# Side-chain recognition in a minibinder for a hemerythrin-like domain-containing protein

The target is a hemerythrin-like domain-containing protein.

Target sequence: MNIFEELRADHQKQRTLVKILAKTHGDSEGRQEIFEKLKHELQIHATAEERYFYVPLMKEELTQEKARHSIAEHHEMDELIEELEKTDMSSPHWVAVAKKLEEKVNHHLDEEEQEVFQLAGKALTEKEKEELAKSYRQSMAYRDR

Starting binder sequence: MTELERRFAKYGFSPEARRLVVEFMNIARSGDNARFESLQDQILAVSDDQGNYALARFLFDNR

Predicted starting complex, target first:
């Protein structure tokens, strides 16, 4: 299993979870539970991805700019999560921000998979791709505790 | 009964939803995002709010 396959699997879970979040109705406990779990999932994914995918890519001229851009998008998603935390969950504004988060997540994941993975595939050896996958998976398991 | 079948029974998925979720998980690594989105839409179309919560919990439990 290489790093791209591991990231794709987690990306599909994130796409699905954020879509479900955006479909929730002014329910406090169900919506709250899903939001807290999704926040945790996105945070551990971003942390592991930055450490075990983007930091290596920052070392390569071919991929540096794309990696830097993707990390900046992680910060933009963090800002939307913070806005959700500060917004009344029963309000129409909360749903509007949740849909913005969904749009940002989908844009980020699509761009990463379409552009960054192609360049990273050229910059990394097959052995590096497998070693990074192991490190990423171990980080996700540790942080999901 | 398999572990996956036990999980489906735990979450109360209909037979149609179970089939779609199995296929959904099978293609998650494939990079076929159009097919994945279509399956996602089909699962959510046959689900009510409780079914959507069940899917979310299933995905959290099955990282």
């Amino acid at each position: 299993m290489n790093i791209f396959e591991e990231l794709r699997a987690d990306h599909q879970k994130q796409r699905t979870l954020v879509k479900i979040l955006a479909k929730t109705h002014g329910d406090s406990e169900g919506r709250q539970e899903i939001f807290e779990k999704l926040k945790h999932e996105l945070q551990i994914h971003a942390t592991a991805e930055e450490r075990y995918f983007y930091v290596p890519l920052m070392k390569e001229e071919l991929t540096q700019e794309k990696a830097r851009h993707s990390i900046a998008e992680h910060h933009e998603m963090d800002e939307l999560i913070e806005e959700l935390e500060k917004t009344d969950m029963s309000s129409p504004h909360w749903v509007a921000v949740a849909k913005k988060l969904e749009e940002k997540v989908n844009h980020h994941l699509d761009e990463e998979e379409q552009e960054v993975f192609q360049l990273a595939g050229k910059a990394l050896t097959e052995k590096e791709k497998e070693e990074l996958a192991k490190s990423y998976r171990q980080s996700m398991a540790y942080r999901d505790r | 009964m398999t572990e996956l079948e036990r999980r489906f029974a735990k979450y109360g998925f209909s037979p149609e939803a179970r089939r779609l979720v199995v296929e959904f998980m099978n293609i998650a690594r494939s990079g076929d995002n159009a097919r994945f989105e279509s399956l996602q839409d089909q699962i959510l179309a046959v689900s009510d709010d409780q079914g959507n919560y069940a899917l979310a919990r299933f995905l959290f439990d099955n990282r």

All structures and binding effects described here come from computed models of the complex, not from measurement.

## 1. Arg29Lys and Arg57Lys

Together, Arg29Lys and Arg57Lys decrease predicted affinity relative to the starting binder, which remains the template, the best design so far. In a binder loop, Arg29 lies against target Met1, Glu5 and Ala9, whereas the shorter lysine loses Glu5. On helix 4, Lys57 preserves the salt bridge to target Glu33. Both mutations conserve charge, so reach or shape may matter, although their effects cannot be separated.

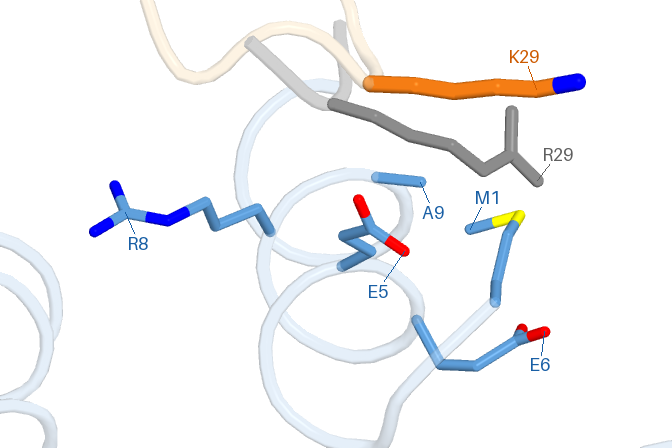
Arg29Lys near target Met1, Glu5 and Ala9, with the old side chain in gray, the new one in orange and target residues in blue. Throughout, dashed lines are the polar contacts of just the one model drawn; the text follows the consensus of the predictions, so the two can differ.

## 2. Leu44Val

Leu44Val, on helix 3, is expected to hurt binding and is not kept. Leucine rests against target Lys19, Ile20 and Lys23, while valine reaches only the lysines. Among other shifts, binder Gln40 gives up its hydrogen bond to target Lys19 and forms one with the backbone of Arg15. The shorter side chain probably covers the hydrophobic surface at Ile20 less well.

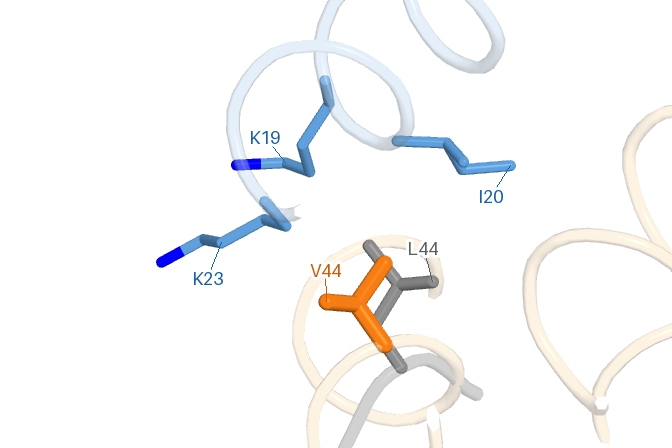
Leu44Val beside target Lys19, Ile20 and Lys23.

## 3. Phe60Tyr

With Phe60Tyr, predicted affinity increases, and the variant becomes the template. The helix 4 phenylalanine contacts target Leu17, Lys37 and Leu38. Tyrosine retains only Lys37 among these, but adds a hydrogen bond to target His40. Its hydroxyl appears to find a polar partner that more than repays the lost hydrophobic contact.

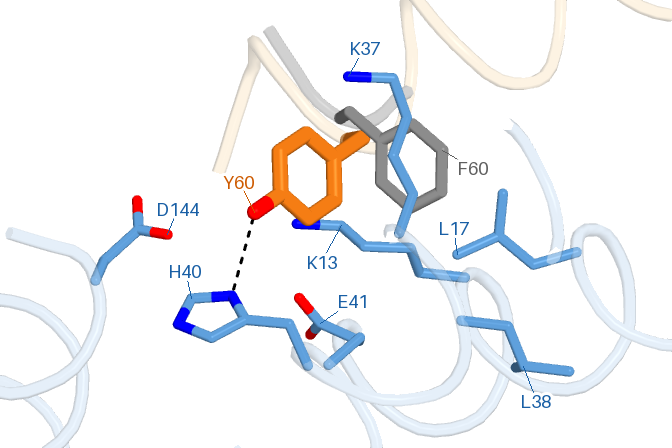
Phe60Tyr among target Leu17, Lys37, Leu38 and His40.

## 4. Asn52Ala and Tyr53Arg

The variant carrying Asn52Ala and Tyr53Arg greatly underperforms in silico and is set aside. On helix 4 of the template, Asn52 grazes target Ile20, and Tyr53 lies over target Gly30 and Ile34. The variant cannot be placed reliably on the target, so its contacts are unknown. A flexible, charged arginine may be a poor substitute for a ring on this surface, though Asn52Ala could also contribute.

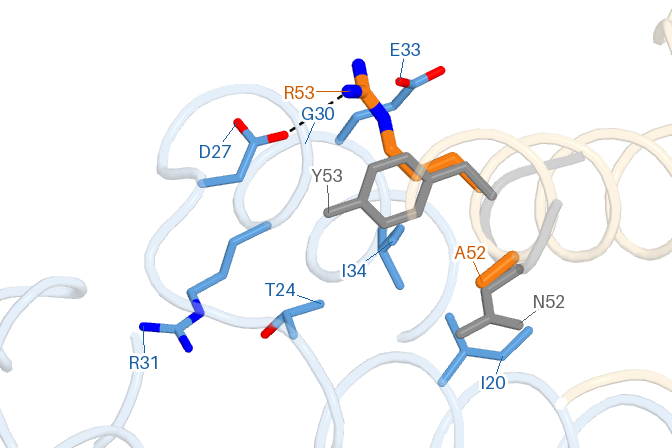
Asn52Ala and Tyr53Arg with target Ile20, Gly30 and Ile34.

## 5. Gln40Met and Arg63Lys

Combining Gln40Met with Arg63Lys decreases predicted affinity, and the template stands. On helix 3, Gln40 hydrogen-bonds to target Thr16 and Lys19; methionine touches both without those bonds. At the binder's C terminus, Arg63 forms salt bridges with target Glu41 and Asp144, but lysine holds only Asp144. Either loss of polar pairing could account for the result.

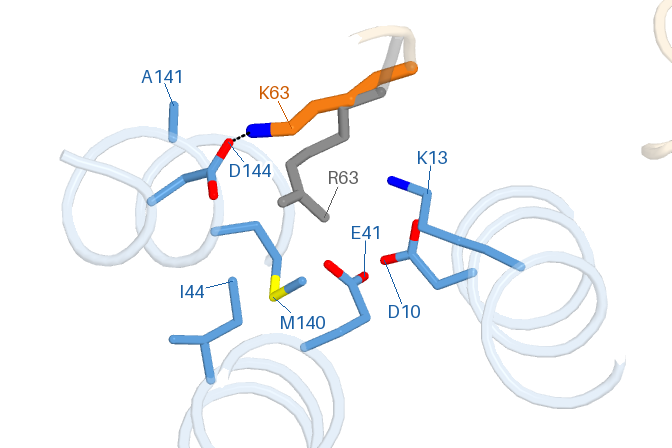
Arg63Lys near target Lys13, Glu41 and Asp144.

## 6. Gln40Leu and Leu59Asp

Gln40Leu with Leu59Asp is expected to hurt binding severely, and neither is retained. No dependable model of the complex emerges. Leucine cannot make the side-chain hydrogen bonds of Gln40, while aspartate puts a charge where Leu59, on helix 4, lies against target Thr16. Stripping water from that charge could be costly, but the pair does not reveal which mutation matters more.

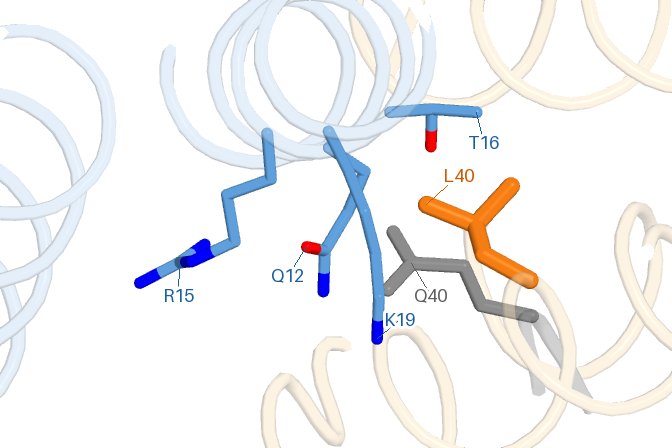
Gln40Leu, superimposed on the template's pose, with target Gln12, Arg15, Thr16 and Lys19.

## 7. Ala28His and Tyr53Ala

The Ala28His and Tyr53Ala variant underperforms in silico, leaving the template unchanged. In the binder loop, His28 keeps alanine's contact with target Gln12 and adds packing and a backbone-to-backbone hydrogen bond with target Ala9. Ala53, however, loses target Gly30 and only brushes Ile34. Removing the tyrosine ring plausibly outweighs any gain in the loop.

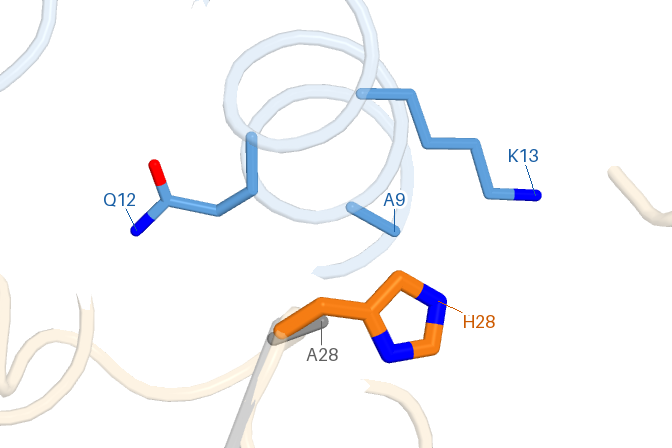
Ala28His beside target Ala9, Gln12 and Lys13.

## 8. Ala28Ile and Phe36Leu

Ala28Ile and Phe36Leu together are expected to help binding, and both enter the template. Where Ala28 meets only target Gln12, isoleucine also reaches Ala9 and Lys13. On helix 3, Leu36 contacts target Gln12 as phenylalanine does. Elsewhere, binder Leu59 gains contact with target Lys13, and binder Phe24 eases away from target Thr16. Fuller packing at position 28 is a reasonable explanation, but neither mutation is tested alone.

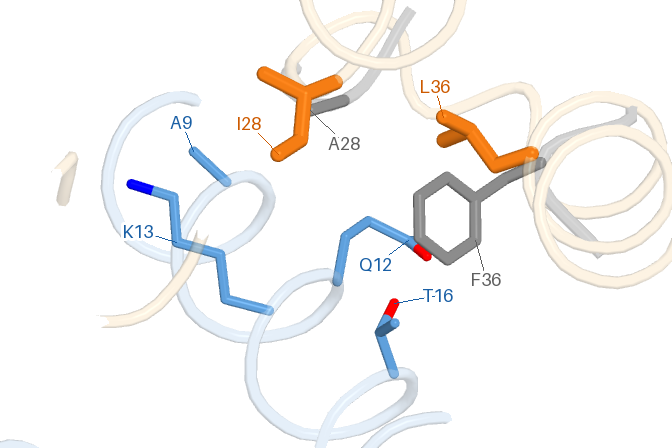
Ala28Ile and Phe36Leu with target Ala9, Gln12, Lys13 and Thr16.

## 9. Phe24Leu and Leu36Ile

When Phe24Leu accompanies Leu36Ile, predicted affinity decreases sharply, and the pair is dropped. Phe24, on helix 2, lightly touches target Gln12 and Thr16, whereas Leu24 has no persistent target contact. Ile36 still meets target Gln12, and binder Arg29 loses target Glu5. These modest changes do not readily explain so large an effect.

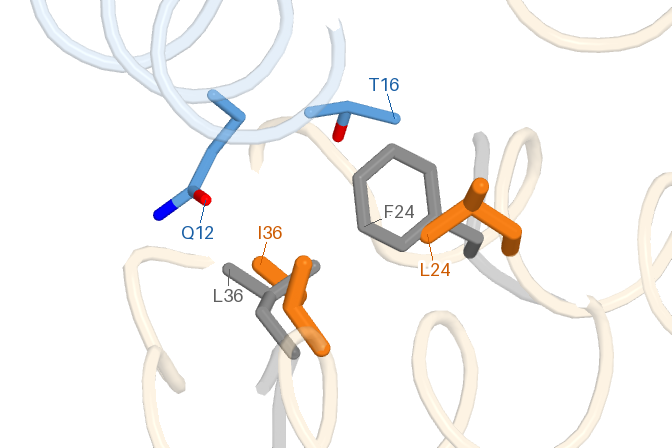
Phe24Leu and Leu36Ile near target Gln12 and Thr16.

## 10. Phe24Leu

On its own, Phe24Leu also underperforms by a wide margin in silico, so the template keeps phenylalanine. The model no longer settles on a credible binding arrangement, and this mutation alone could account for the preceding result. Since Phe24 only skims target Gln12 and Thr16, its ring may chiefly support the binder's own structure and position neighboring side chains.

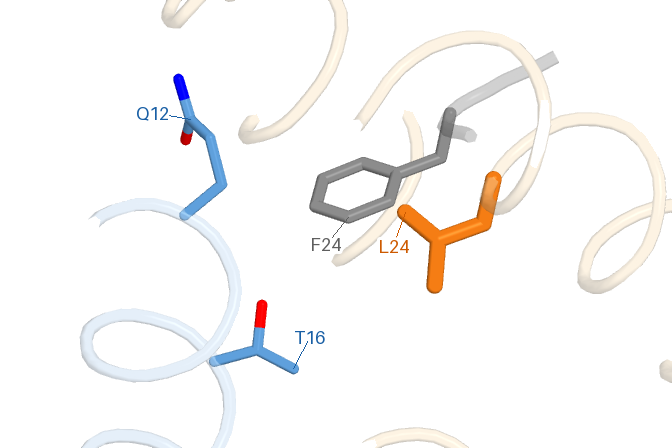
Phe24Leu with target Gln12 and Thr16.

## 11. Arg29Lys and Glu37Ile

Pairing Arg29Lys with Glu37Ile produces a large decrease in predicted affinity, and neither is carried forward. Lys29 keeps target Met1 and Ala9 and again loses Glu5, this time gaining a salt bridge to Glu6. On helix 3, Glu37 is marginally in touch with target Lys19, while Ile37 makes no lasting contact. Removing an acid near that lysine may weaken electrostatic attraction, but the contacts leave the size of the loss unexplained.

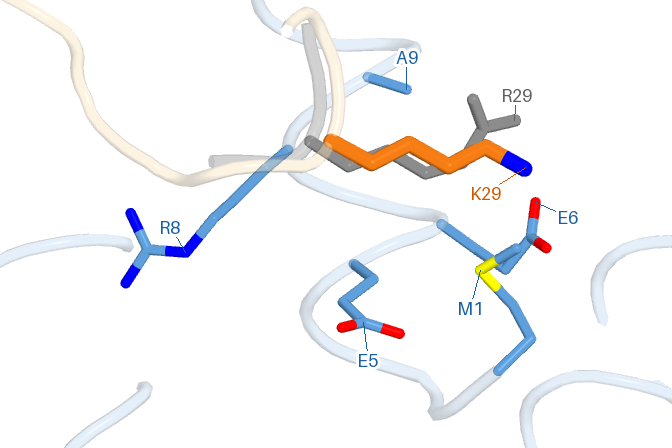
Arg29Lys near target Met1, Glu5, Glu6 and Ala9.

## 12. Tyr53Gln

Tyr53Gln is expected to hurt binding greatly and is not adopted. The ring that covers target Gly30 and Ile34 is gone, and the binder's placement becomes uncertain. Glycine leaves a shallow patch on a helix, which a flat ring can fill. The alanine-containing variant 7 suffers less, albeit in a different background, so a polar replacement may carry a cost beyond the lost packing.

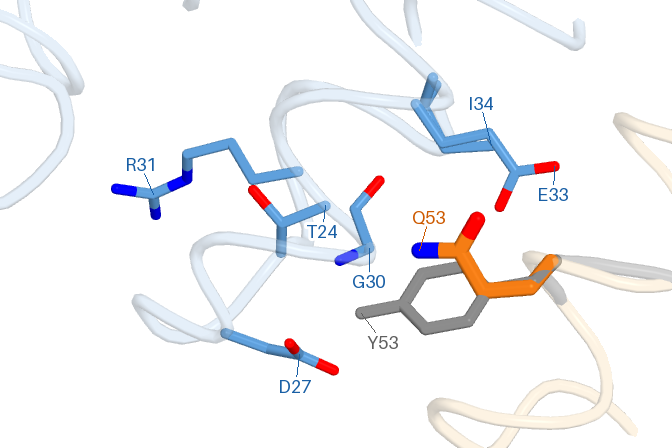
Tyr53Gln, overlaid on the template's pose, with target Asp27, Gly30 and Ile34.

## 13. Gln40Trp and Leu55Ile

With Gln40Trp and Leu55Ile, the variant falls far below the template in silico and is discarded. In the template, Gln40 hydrogen-bonds to target Gln12, Thr16 and Lys19, and Leu55 on helix 4 sits against target Thr16 and Ile20. The variant gives no trustworthy geometry for comparison. A bulky indole could disrupt the polar site, and β-branched isoleucine could fit the helix or its neighbors less well.

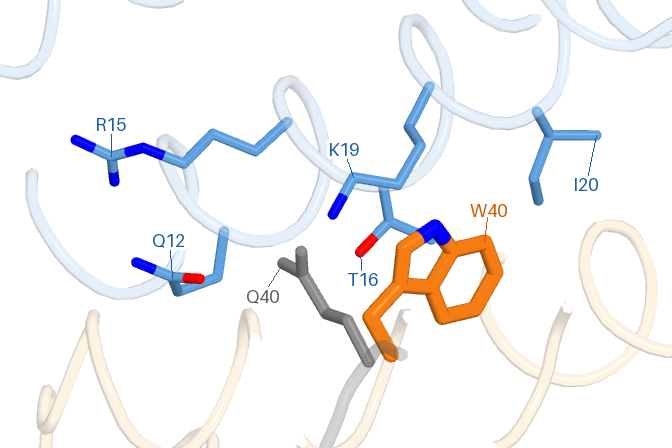
Gln40Trp among target Gln12, Arg15, Thr16 and Lys19.

## 14. Tyr53Asn and Ala56Thr

Tyr53Asn and Ala56Thr together decrease predicted affinity steeply, so the template is retained. Ala56 lies a helical turn from Tyr53, in glancing contact with target Leu17, Ile20 and Ile34. The variant's binding mode is unresolved. The result fits a poor tolerance for polar, nonaromatic residues over target Gly30 and Ile34, although threonine may also crowd its site.

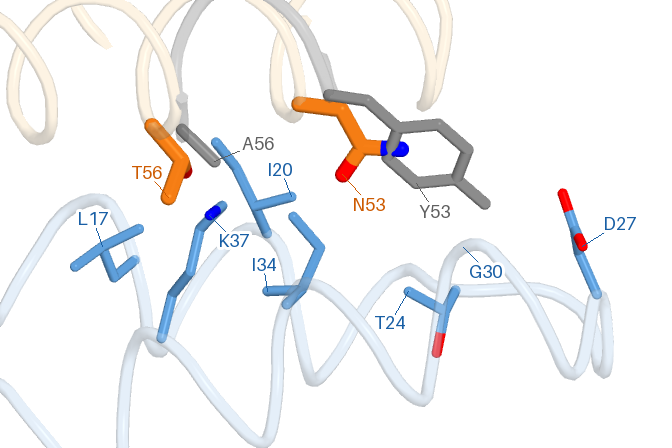
Tyr53Asn and Ala56Thr, placed on the template's pose, with target Leu17, Ile20, Gly30 and Ile34.

## 15. Gln40Arg

The Gln40Arg variant outperforms the template in silico and replaces it. Arginine preserves the hydrogen bonds to target Gln12 and Thr16, loses the one to Lys19, and lies along Arg15 and Thr16. Its long stem and hydrogen-bonding tip seem to suit the site despite the positive charges nearby. Methionine, leucine and tryptophan lack such a tip, though each is tested only alongside another mutation.

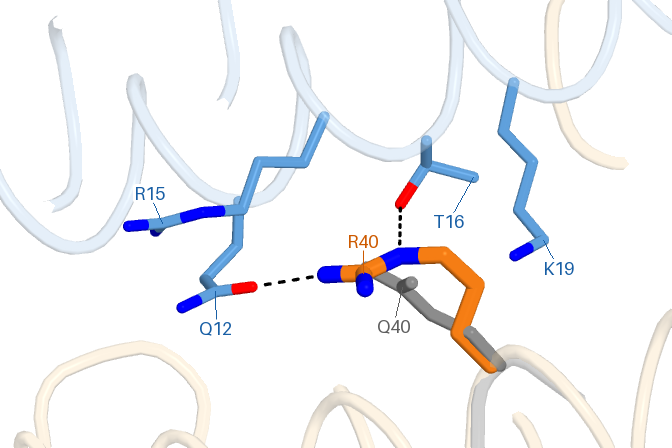
Gln40Arg beside target Gln12, Arg15, Thr16 and Lys19.

## 16. Phe8Ile and Val21Ile

Phe8Ile and Val21Ile jointly increase predicted affinity, and both are kept. These positions, on helices 1 and 2, make no sustained target contact before or after mutation. Elsewhere, binder Arg63 gains packing against target Asp144 and no longer sits near the like charge of target Lys13, while binder Phe24 loses contact with target Gln12. Repacking within the binder may adjust its binding face, but direct contacts offer no explanation.

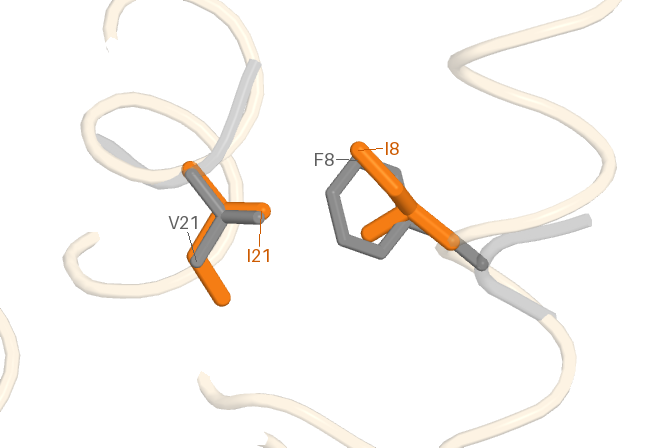
Phe8Ile and Val21Ile, with no target residue near enough to be shown.

## The resulting design and the target's preferences

Variant 16 is the best overall, with predicted binding far better than that of the starting binder. It carries Phe8Ile, Val21Ile, Ala28Ile, Phe36Leu, Gln40Arg and Phe60Tyr, and its interface is modelled with confidence.

Final binder sequence: MTELERRIAKYGFSPEARRLIVEFMNIIRSGDNARLESLRDQILAVSDDQGNYALARFLYDNR

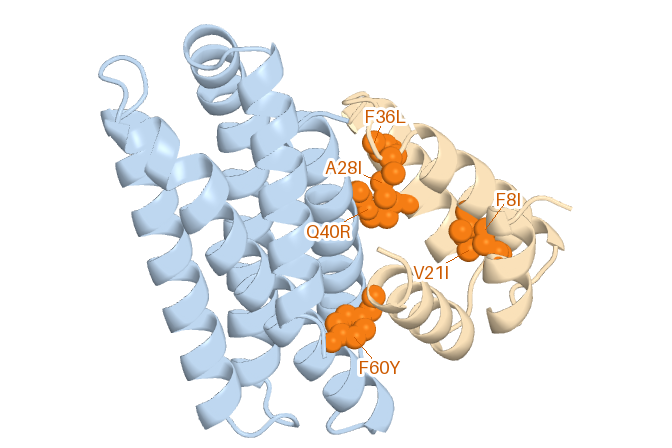
The final complex, with the target in pale blue, the binder in pale orange and side chains that differ from the start as orange spheres.

The predictions favor a binder that lays aliphatic side chains along the target helix from Ala9 to Lys23. Binder Ile28 and Leu36 gather around target Gln12, binder Leu55 and Leu59 meet target Thr16, and binder Leu44 has the length to reach target Ile20. Tyrosine is favored at binder position 53, over target Gly30 and Ile34, and at position 60, beside target Lys37 and His40, although the final model shows packing there without the earlier hydrogen bond.

Among polar residues, the models favor long side chains able to donate hydrogen bonds. The clearest case is binder Arg40, at target Gln12 and Thr16. Paired mutations also suggest keeping binder Arg29 near target Glu5, and binder Arg63 at target Glu41 and Asp144. Binder Asn33 hydrogen-bonds to target Gln12 and Glu113, while binder Asp41 and Arg57 form salt bridges with target Lys19 and Glu33, respectively.

The predictions argue against shortening Leu44, replacing the ring of Tyr53, or exchanging Phe24 for leucine. With less certainty, they disfavor nonpolar residues at binder position 40, an acid at 59, and lysine in place of the interface arginines. They also favor attention to the structure behind the binding face, where binder Phe24 and the Ile8 and Ile21 pair matter despite little or no contact with the target.